Biochemist: Which surface of the target does this nanobody cover?

Structural biologist: A face made mostly of beta strands, with their neighboring loops, on Immunity protein 10 of a Burkholderia polymorphic toxin system. All structures and outcomes here are computed, with no experimental confirmation.

Biochemist: The target sequence is: MDFRFFADVATYTVDDGIHVVGFADRDPPISYVILQRGVEDDEQDQALGHDTYYMEVCENGVAGYGGVESVSWRGEMLNIELAPDAAWAEGLGLVTIVVRATDGLEQVKQGLAAIFSGTPTRLRVD

The starting nanobody is: QVQLVESGGGLVQAGGSLRLSCAVSGRTSGIWYMGWFRQAPGKEREFVATIQVSIDLALYADSVKGRFTISRDTAKNMVFLQMNSLKIEDTALYYCAVQDYNSRGYSRSAGAYNYWGQGTQVTVSS

Computed backbone of the complex, before any changes:
Amino acid sequence: MDFRFFADVATYTVDDGIHVVGFADRDPPISYVILQRGVEDDEQDQALGHDTYYMEVCENGVAGYGGVESVSWRGEMLNIELAPDAAWAEGLGLVTIVVRATDGLEQVKQGLAAIFSGTPTRLRVD
Amino acid sequence: QVQLVESGGGLVQAGGSLRLSCAVSGRTSGIWYMGWFRQAPGKEREFVATIQVSIDLALYADSVKGRFTISRDTAKNMVFLQMNSLKIEDTALYYCAVQDYNSRGYSRSAGAYNYWGQGTQVTVSS
Repeated sequence: MDFRFFADVATYTVDDGIHVVGFADRDPPISYVILQRGVEDDEQDQALGHDTYYMEVCENGVAGYGGVESVSWRGEMLNIELAPDAAWAEGLGLVTIVVRATDGLEQVKQGLAAIFSGTPTRLRVD
Repeated sequence: QVQLVESGGGLVQAGGSLRLSCAVSGRTSGIWYMGWFRQAPGKEREFVATIQVSIDLALYADSVKGRFTISRDTAKNMVFLQMNSLKIEDTALYYCAVQDYNSRGYSRSAGAYNYWGQGTQVTVSS
């Protein structure tokens, strides 16, 4: 199952040691992806499994830790492939975000690198 | 650890407005979402609205979209729910809730929230 939306909002923050990257179609959003990862709480991340990131996808209403096989951002197209065995994704295999937001994208790309650092996720960001 | 105190409930006529407040204290690091849920007698607790605290992304249940607005005062660790155009079916006990990054669930699911207030009653009369 695939999900696709246009993101007019893209943002990255580091808040209290937690990296947050968000993509949304509008404010308030109908469609969004949120990625989060704590950097200073490695023991808590290990208790949740493999020092992994959190991902939430709407309109699909799914969220969980880990399970991203690849992230590829080329031009305006950001593709997030989910592992077939990521149970939290409930059959979602591909999220495609057409990033139309223009401000702060270099910071957002840095945020993606921070989110997936040290994980098996294949990250390609042009 | 995290303490939540709601206020602002009361009795109001249909078509009226109320503003709920929630004061959040204790250990506030690592909080991802601050939200509102409600429970009418004999029904399960249902999602109303939540806000992702790092990027201020507000999410709403379809039944309240356009009528309710969630907001925060970050300096005071407060979250608010402005409820306009109230209907009889909005009658419920309204709970403030917080999800931290240890949660394993969707931000609109009550089961994903770790900390809860005691609730404030909203009663809408005809």

Numbering runs sequentially along each chain, and every swap is in the binder. Is the first trial, Leu57 to Phe, neutral for binding?

Structural biologist: No, it's predicted to be highly beneficial, and becomes the running best. In CDR2, leucine touches the target's Pro29 and Ile34. Phenylalanine keeps both and adds Val9, Thr11, Gly22, Phe23, Ala24 and Tyr32. The ring seems to fill a largely hydrophobic patch, outweighing a lost backbone hydrogen bond between binder Tyr101 and target Tyr65.

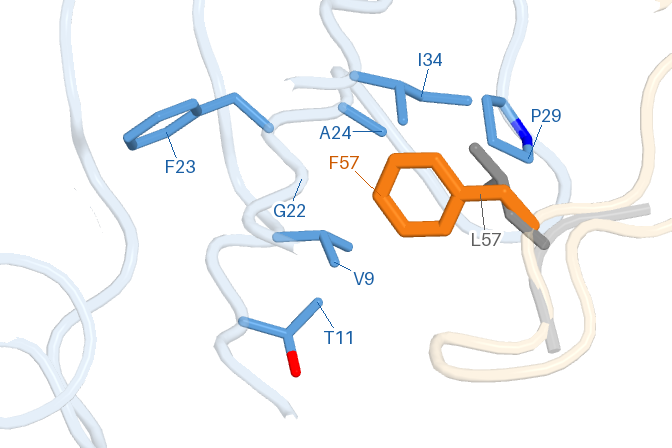
Leu57 to Phe, with the old side chain gray, the new one orange, and target residues including Val9, Phe23, Pro29 and Ile34 blue. Here and below, any dashes link polar atoms that lie close in one sampled model; the text goes by what most predictions agree on, which may be fewer bonds.

Biochemist: Evaluate the effect of Gln52 to Asn on affinity.

Structural biologist: No discernible effect is predicted, so glutamine stays. The shorter amide in CDR2 still hydrogen bonds to target Gln36 but loses contact with target Val20, suggesting that this contact contributes little.

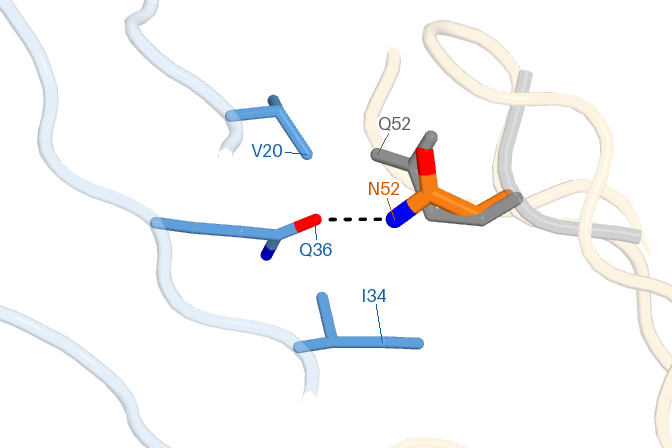
Gln52 to Asn beside target Val20, Ile34 and Gln36.

Biochemist: Is binding lost with Ile55 to Phe?

Structural biologist: Yes, predicted binding declines sharply. This CDR2 isoleucine rests against target Thr11, Val20 and Ile34. The variant cannot be placed reliably, so it is only a guess that the ring is too bulky there.

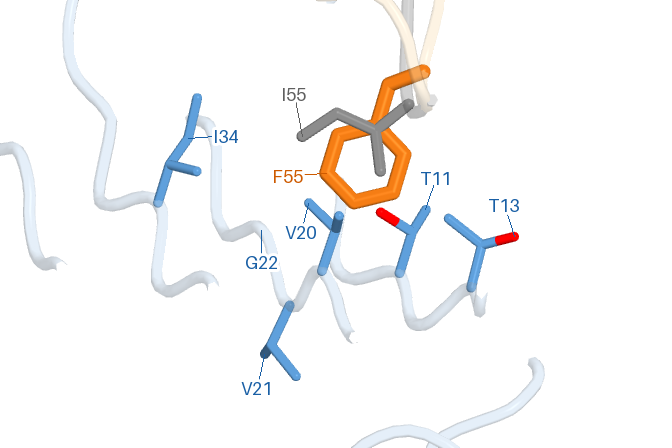
Ile55 to Phe near target Thr11, Val20 and Ile34.

Biochemist: Does Trp32 to Ser enhance binding?

Structural biologist: Yes, it enhances modelled binding, and joins the running best. The CDR1 tryptophan lies against target Ile18, Gln36 and Tyr54, whereas serine only grazes Gln36. Binder Tyr101 gains contact with target Arg37. Removing bulk may let the loops settle, but the contacts alone don't explain the gain.

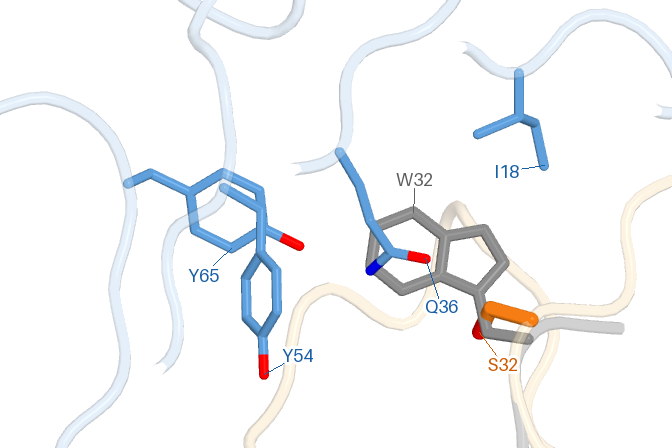
Trp32 to Ser with target Ile18, Gln36, Tyr54 and Tyr65.

Biochemist: So if I introduce Arg104 to Trp, does binding go down?

Structural biologist: Yes, it's expected to drop, and arginine stays. Both side chains at this CDR3 position lean on target Tyr65, so the contacts offer no clear reason. Arginine's charge or flexibility may matter.

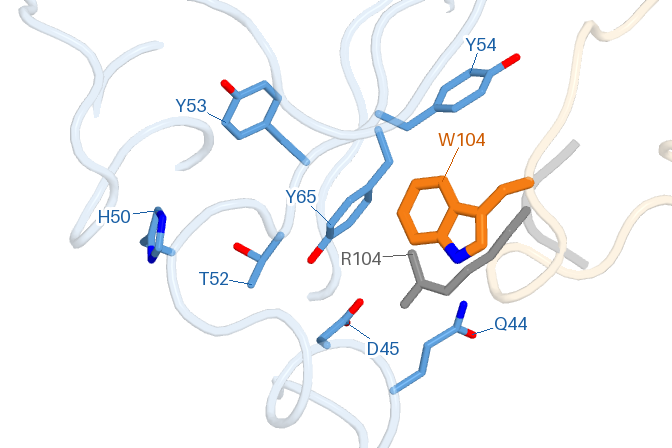
Arg104 to Trp near target Asp45, Tyr54 and Tyr65.

Biochemist: Is Tyr33 to Phe together with Ser107 to Ala a neutral change?

Structural biologist: No, it's predicted to be very detrimental. Binder Tyr33 in CDR1 and Ser107 in CDR3 both hydrogen bond to target Glu56, and both swaps remove a hydroxyl. Phenylalanine merely brushes target Ile34 and Glu56, while alanine makes a backbone hydrogen bond to Glu56. Among other shifts, binder Gln52 lets go of target Val20 and Gln36. The carboxylate probably misses its hydroxyl partners, but neither swap can be blamed alone.

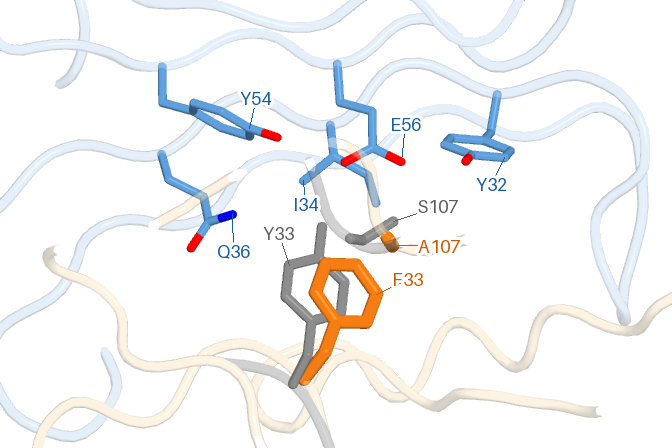
Tyr33 to Phe and Ser107 to Ala around target Ile34, Gln36 and Glu56.

Biochemist: What does Gln52 to Lys do to affinity?

Structural biologist: Computed affinity is about the same, so the running best stands. Lysine preserves the hydrogen bond to target Gln36 and the contact with Val20, and also reaches Ile34. Taken with asparagine, this suggests that the position tolerates different polar side chains able to bond to Gln36.

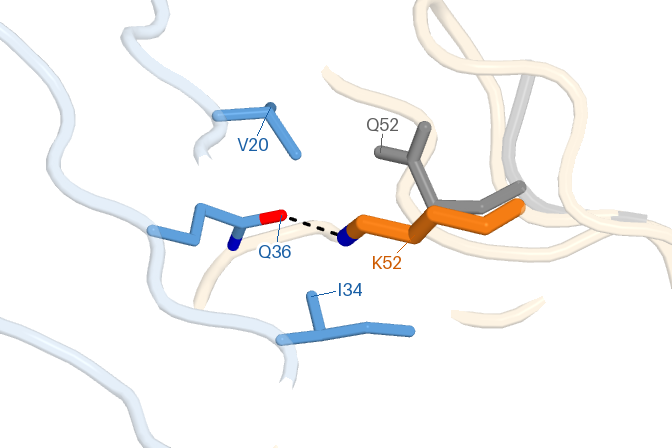
Gln52 to Lys beside target Val20, Ile34 and Gln36.

Biochemist: Is binding lost with Tyr33 to Arg plus Gly105 to Phe?

Structural biologist: Yes, modelled binding declines steeply. In the running best, Tyr33 bonds to target Glu56, and Gly105 in CDR3 lightly touches target Tyr54 and Tyr65. Arginine could in principle pair with glutamate, but no trustworthy complex emerges, and the effects of the swaps cannot be separated.

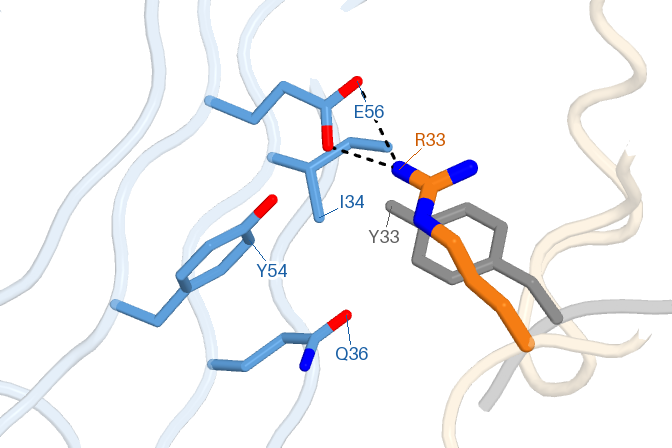
Tyr33 to Arg with target Ile34, Gln36, Tyr54 and Glu56.

Biochemist: Does the Ser107 to Thr variant enhance binding?

Structural biologist: No, it reduces predicted binding. Threonine hydrogen bonds to target Glu56 as serine does, but binder Tyr33 loses its bond to that glutamate, and binder Ser54 loses its backbone bond to target Thr13. The extra methyl group may nudge the interface out of alignment.

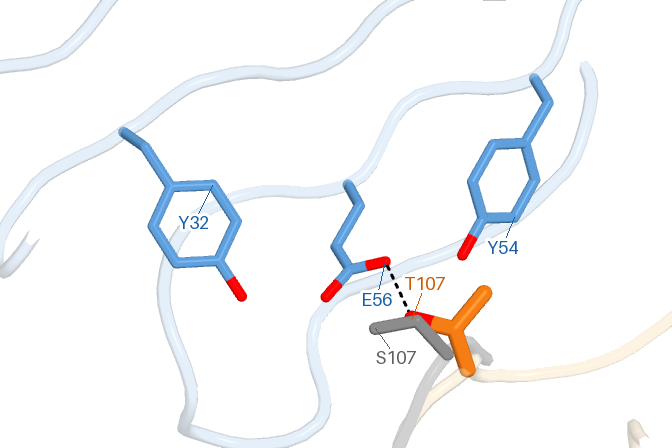
Ser107 to Thr near target Tyr32, Tyr54 and Glu56.

Biochemist: If I introduce Tyr101 to Asp and Tyr106 to Asn, does binding go down?

Structural biologist: Yes, it drops in the prediction, and both CDR3 tyrosines stay. Tyr101 contacts target Ile18, Arg37 and Gly38, bonding to the Gly38 backbone; aspartate retains only Ile18. Tyr106 covers target Glu56, Gly61 and Ala63; asparagine keeps Ala63 and bonds to the Gly61 backbone, but leaves Glu56. Binder Ser54 also parts from target Thr13. Lost aromatic packing could be responsible, as could an added negative charge facing an acidic target.

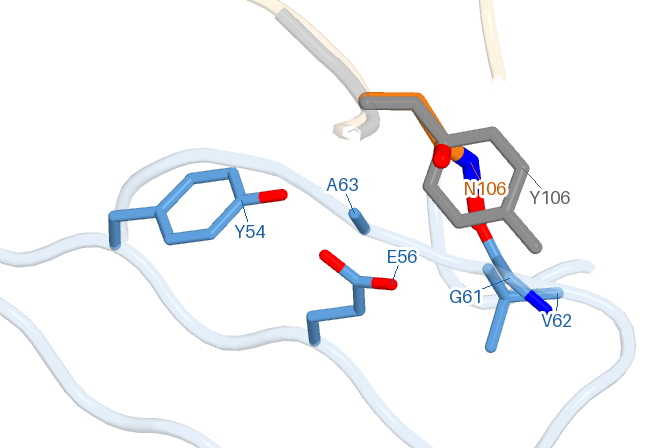
Tyr106 to Asn with target Glu56, Gly61 and Ala63.

Biochemist: Is Ser107 to Arg neutral as far as binding goes?

Structural biologist: No, it's computed to be severely detrimental. Serine bonds to target Glu56, while the arginine variant has no dependable placement. Despite its complementary charge, arginine is probably too long for this spot.

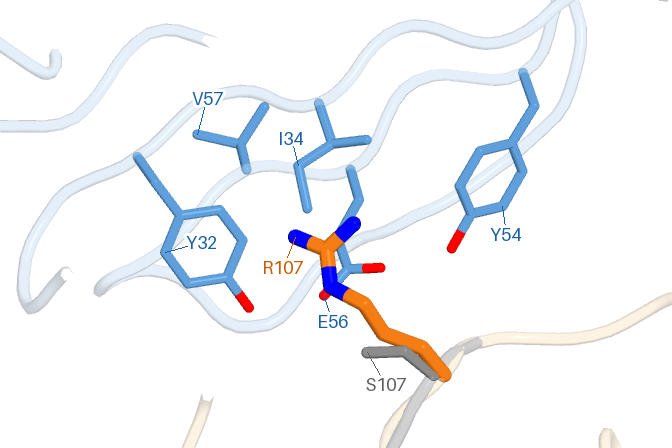
Ser107 to Arg, overlaid on the earlier design's pose, near target Tyr32, Tyr54 and Glu56.

Biochemist: Evaluate Ser32 to Ile combined with Tyr101 to Val.

Structural biologist: Predicted affinity increases, and both enter the running best. Isoleucine skims target Ile18 as well as Gln36, which serine already grazes. Valine keeps the tyrosine's contact with target Ile18 but gives up Arg37 and Gly38. Binder Tyr33 moves its hydrogen bond from target Glu56 to Gln36, and binder Gly105 gains a backbone bond to target Tyr65. Aliphatic side chains may suit the area around Ile18, though the credit belongs to the pair.

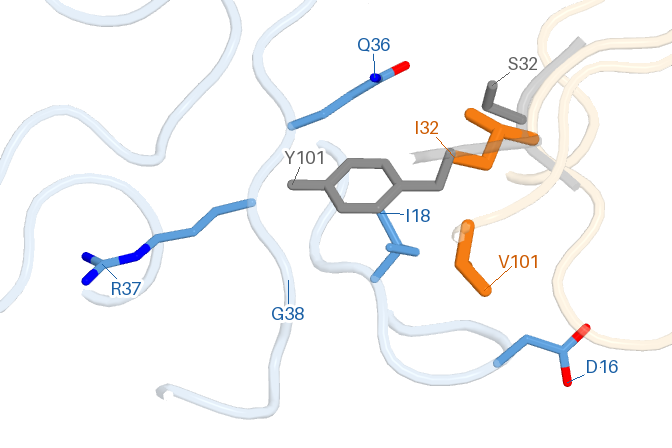
Ser32 to Ile and Tyr101 to Val around target Ile18, Gln36, Arg37 and Gly38.

Biochemist: Is binding lost with Phe57 to Val and Arg104 to Tyr?

Structural biologist: Yes, it's expected to decline greatly. Phe57 spans the target patch that includes Val9, Pro29 and Ile34, while Arg104 now forms a salt bridge with target Asp45 and rests on Tyr65. Losing the ring, the charge or both could hurt, but the variant's position is too uncertain to say which.

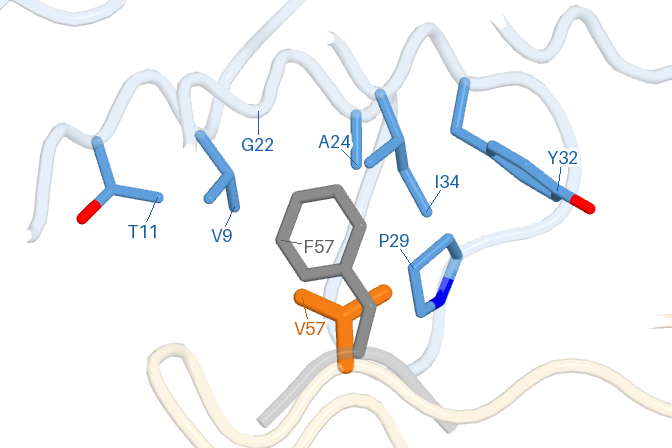
Phe57 to Val, overlaid on the earlier design's pose, with target Val9, Pro29, Tyr32 and Ile34.

Biochemist: Does Ser107 to Arg enhance binding on the current running best?

Structural biologist: No, it greatly reduces modelled binding here too. Serine bonds to target Glu56 and makes a backbone bond to Tyr54. With arginine the binder docks differently: the residue forms a salt bridge with target Asp45 and hydrogen bonds with Asp51, Thr52 and Tyr65. Those contacts apparently fail to make up for the original arrangement.

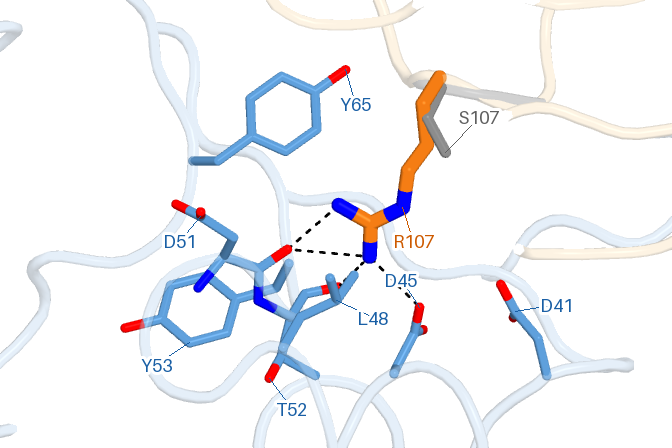
Ser107 to Arg, with the old binder overlaid on the new pose, near target Asp45, Asp51, Thr52 and Tyr65.

Biochemist: So if I introduce Gly105 to Tyr, does binding go down?

Structural biologist: Yes, a large drop is predicted. Glycine makes a backbone bond to target Tyr65. Tyrosine makes one to target Tyr54 instead, and presses against Ile18, Gln36, Tyr54 and Tyr65. Meanwhile binder Tyr106 trades its contact with target Glu56 and its bond to Gly61 for packing against Tyr54 and Tyr65. The added bulk seems to gain contacts at the price of displacing CDR3.

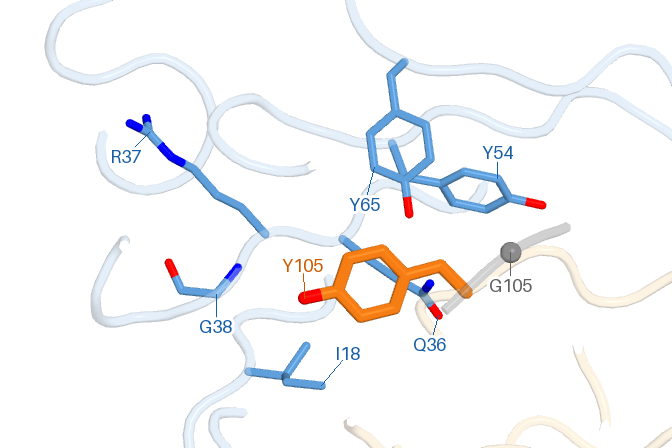
Gly105 to Tyr, with the old binder overlaid on the new pose, beside target Ile18, Gln36, Tyr54 and Tyr65.

Biochemist: Is Ser54 to Glu a neutral swap?

Structural biologist: No, it's predicted to be strongly detrimental. This CDR2 serine sits against target Thr13 and Val20, with a backbone bond to Thr13. Glutamate might crowd them or repel nearby target Asp15, but there is no reliable model of the complex to check that against.

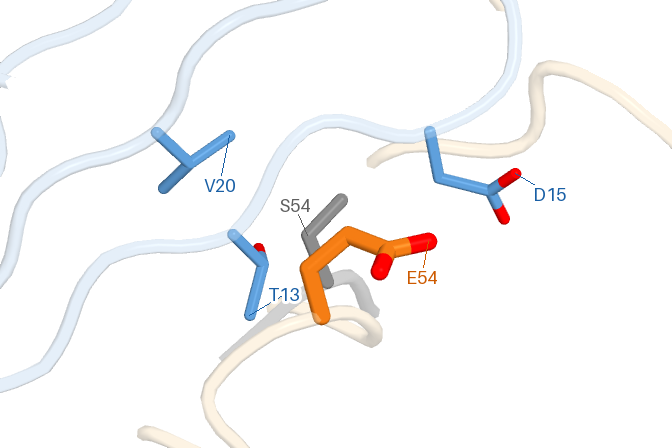
Ser54 to Glu near target Thr13, Asp15 and Val20.

Biochemist: How does Phe57 to Leu affect affinity?

Structural biologist: Computed affinity decreases sharply, so phenylalanine stays. Leucine holds target Pro29, Tyr32 and Ile34 but loses Val9, Thr11, Gly22, Phe23 and Ala24. This mirrors the first trial and supports the idea that the patch needs the ring's breadth.

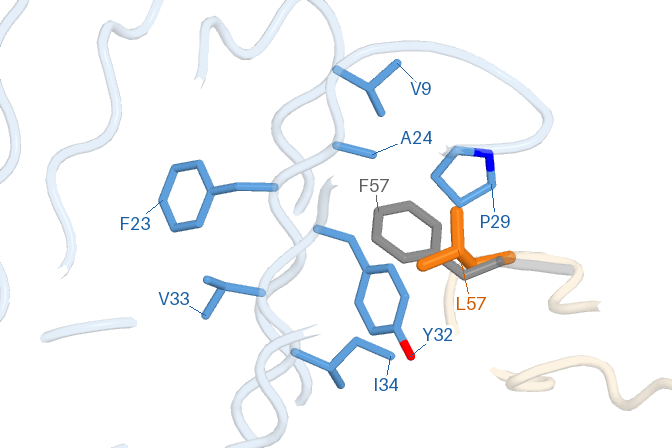
Phe57 to Leu with target Val9, Phe23, Ala24, Pro29 and Ile34.

Biochemist: Which design is best overall?

Structural biologist: The one carrying Leu57 to Phe, Tyr101 to Val, and Trp32 to Ile by way of serine. It is predicted to bind far better than the start, with a confidently modelled interface.

Its sequence is: QVQLVESGGGLVQAGGSLRLSCAVSGRTSGIIYMGWFRQAPGKEREFVATIQVSIDFALYADSVKGRFTISRDTAKNMVFLQMNSLKIEDTALYYCAVQDVNSRGYSRSAGAYNYWGQGTQVTVSS

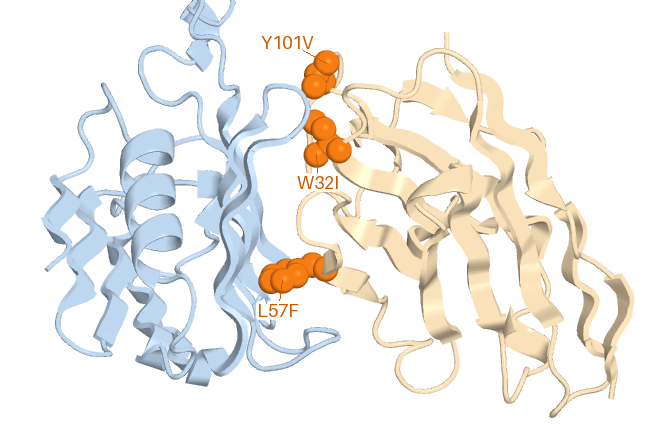
The whole final complex, with the target pale blue, the binder pale orange, and side chains that differ from the start as orange spheres.

Biochemist: What does this target want from a binder?

Structural biologist: Most clearly, the predictions favor phenylalanine at binder position 57, spread over the hydrophobic patch around target Val9, Pro29 and Ile34. Beside it they favor binder Ile55 and a small Ser54 against target Val20, while binder position 52 accepts glutamine, asparagine or lysine as a partner for target Gln36.

In CDR3, they favor Arg104 near target Asp45 and Tyr65, glycine at 105, and serine at 107 to bond with target Glu56. The binder's Ile32 and Val101 are favored as a pair near target Ile18. Its Tyr33 and Tyr106 look worth keeping, though that evidence comes only from paired swaps.

They disfavor leucine at binder position 57, phenylalanine at 55, glutamate at 54, tryptophan at 32 or 104, and added bulk at 105 or 107. Extra contacts or a complementary charge appear to be poor trades when they disturb how the neighboring residues sit.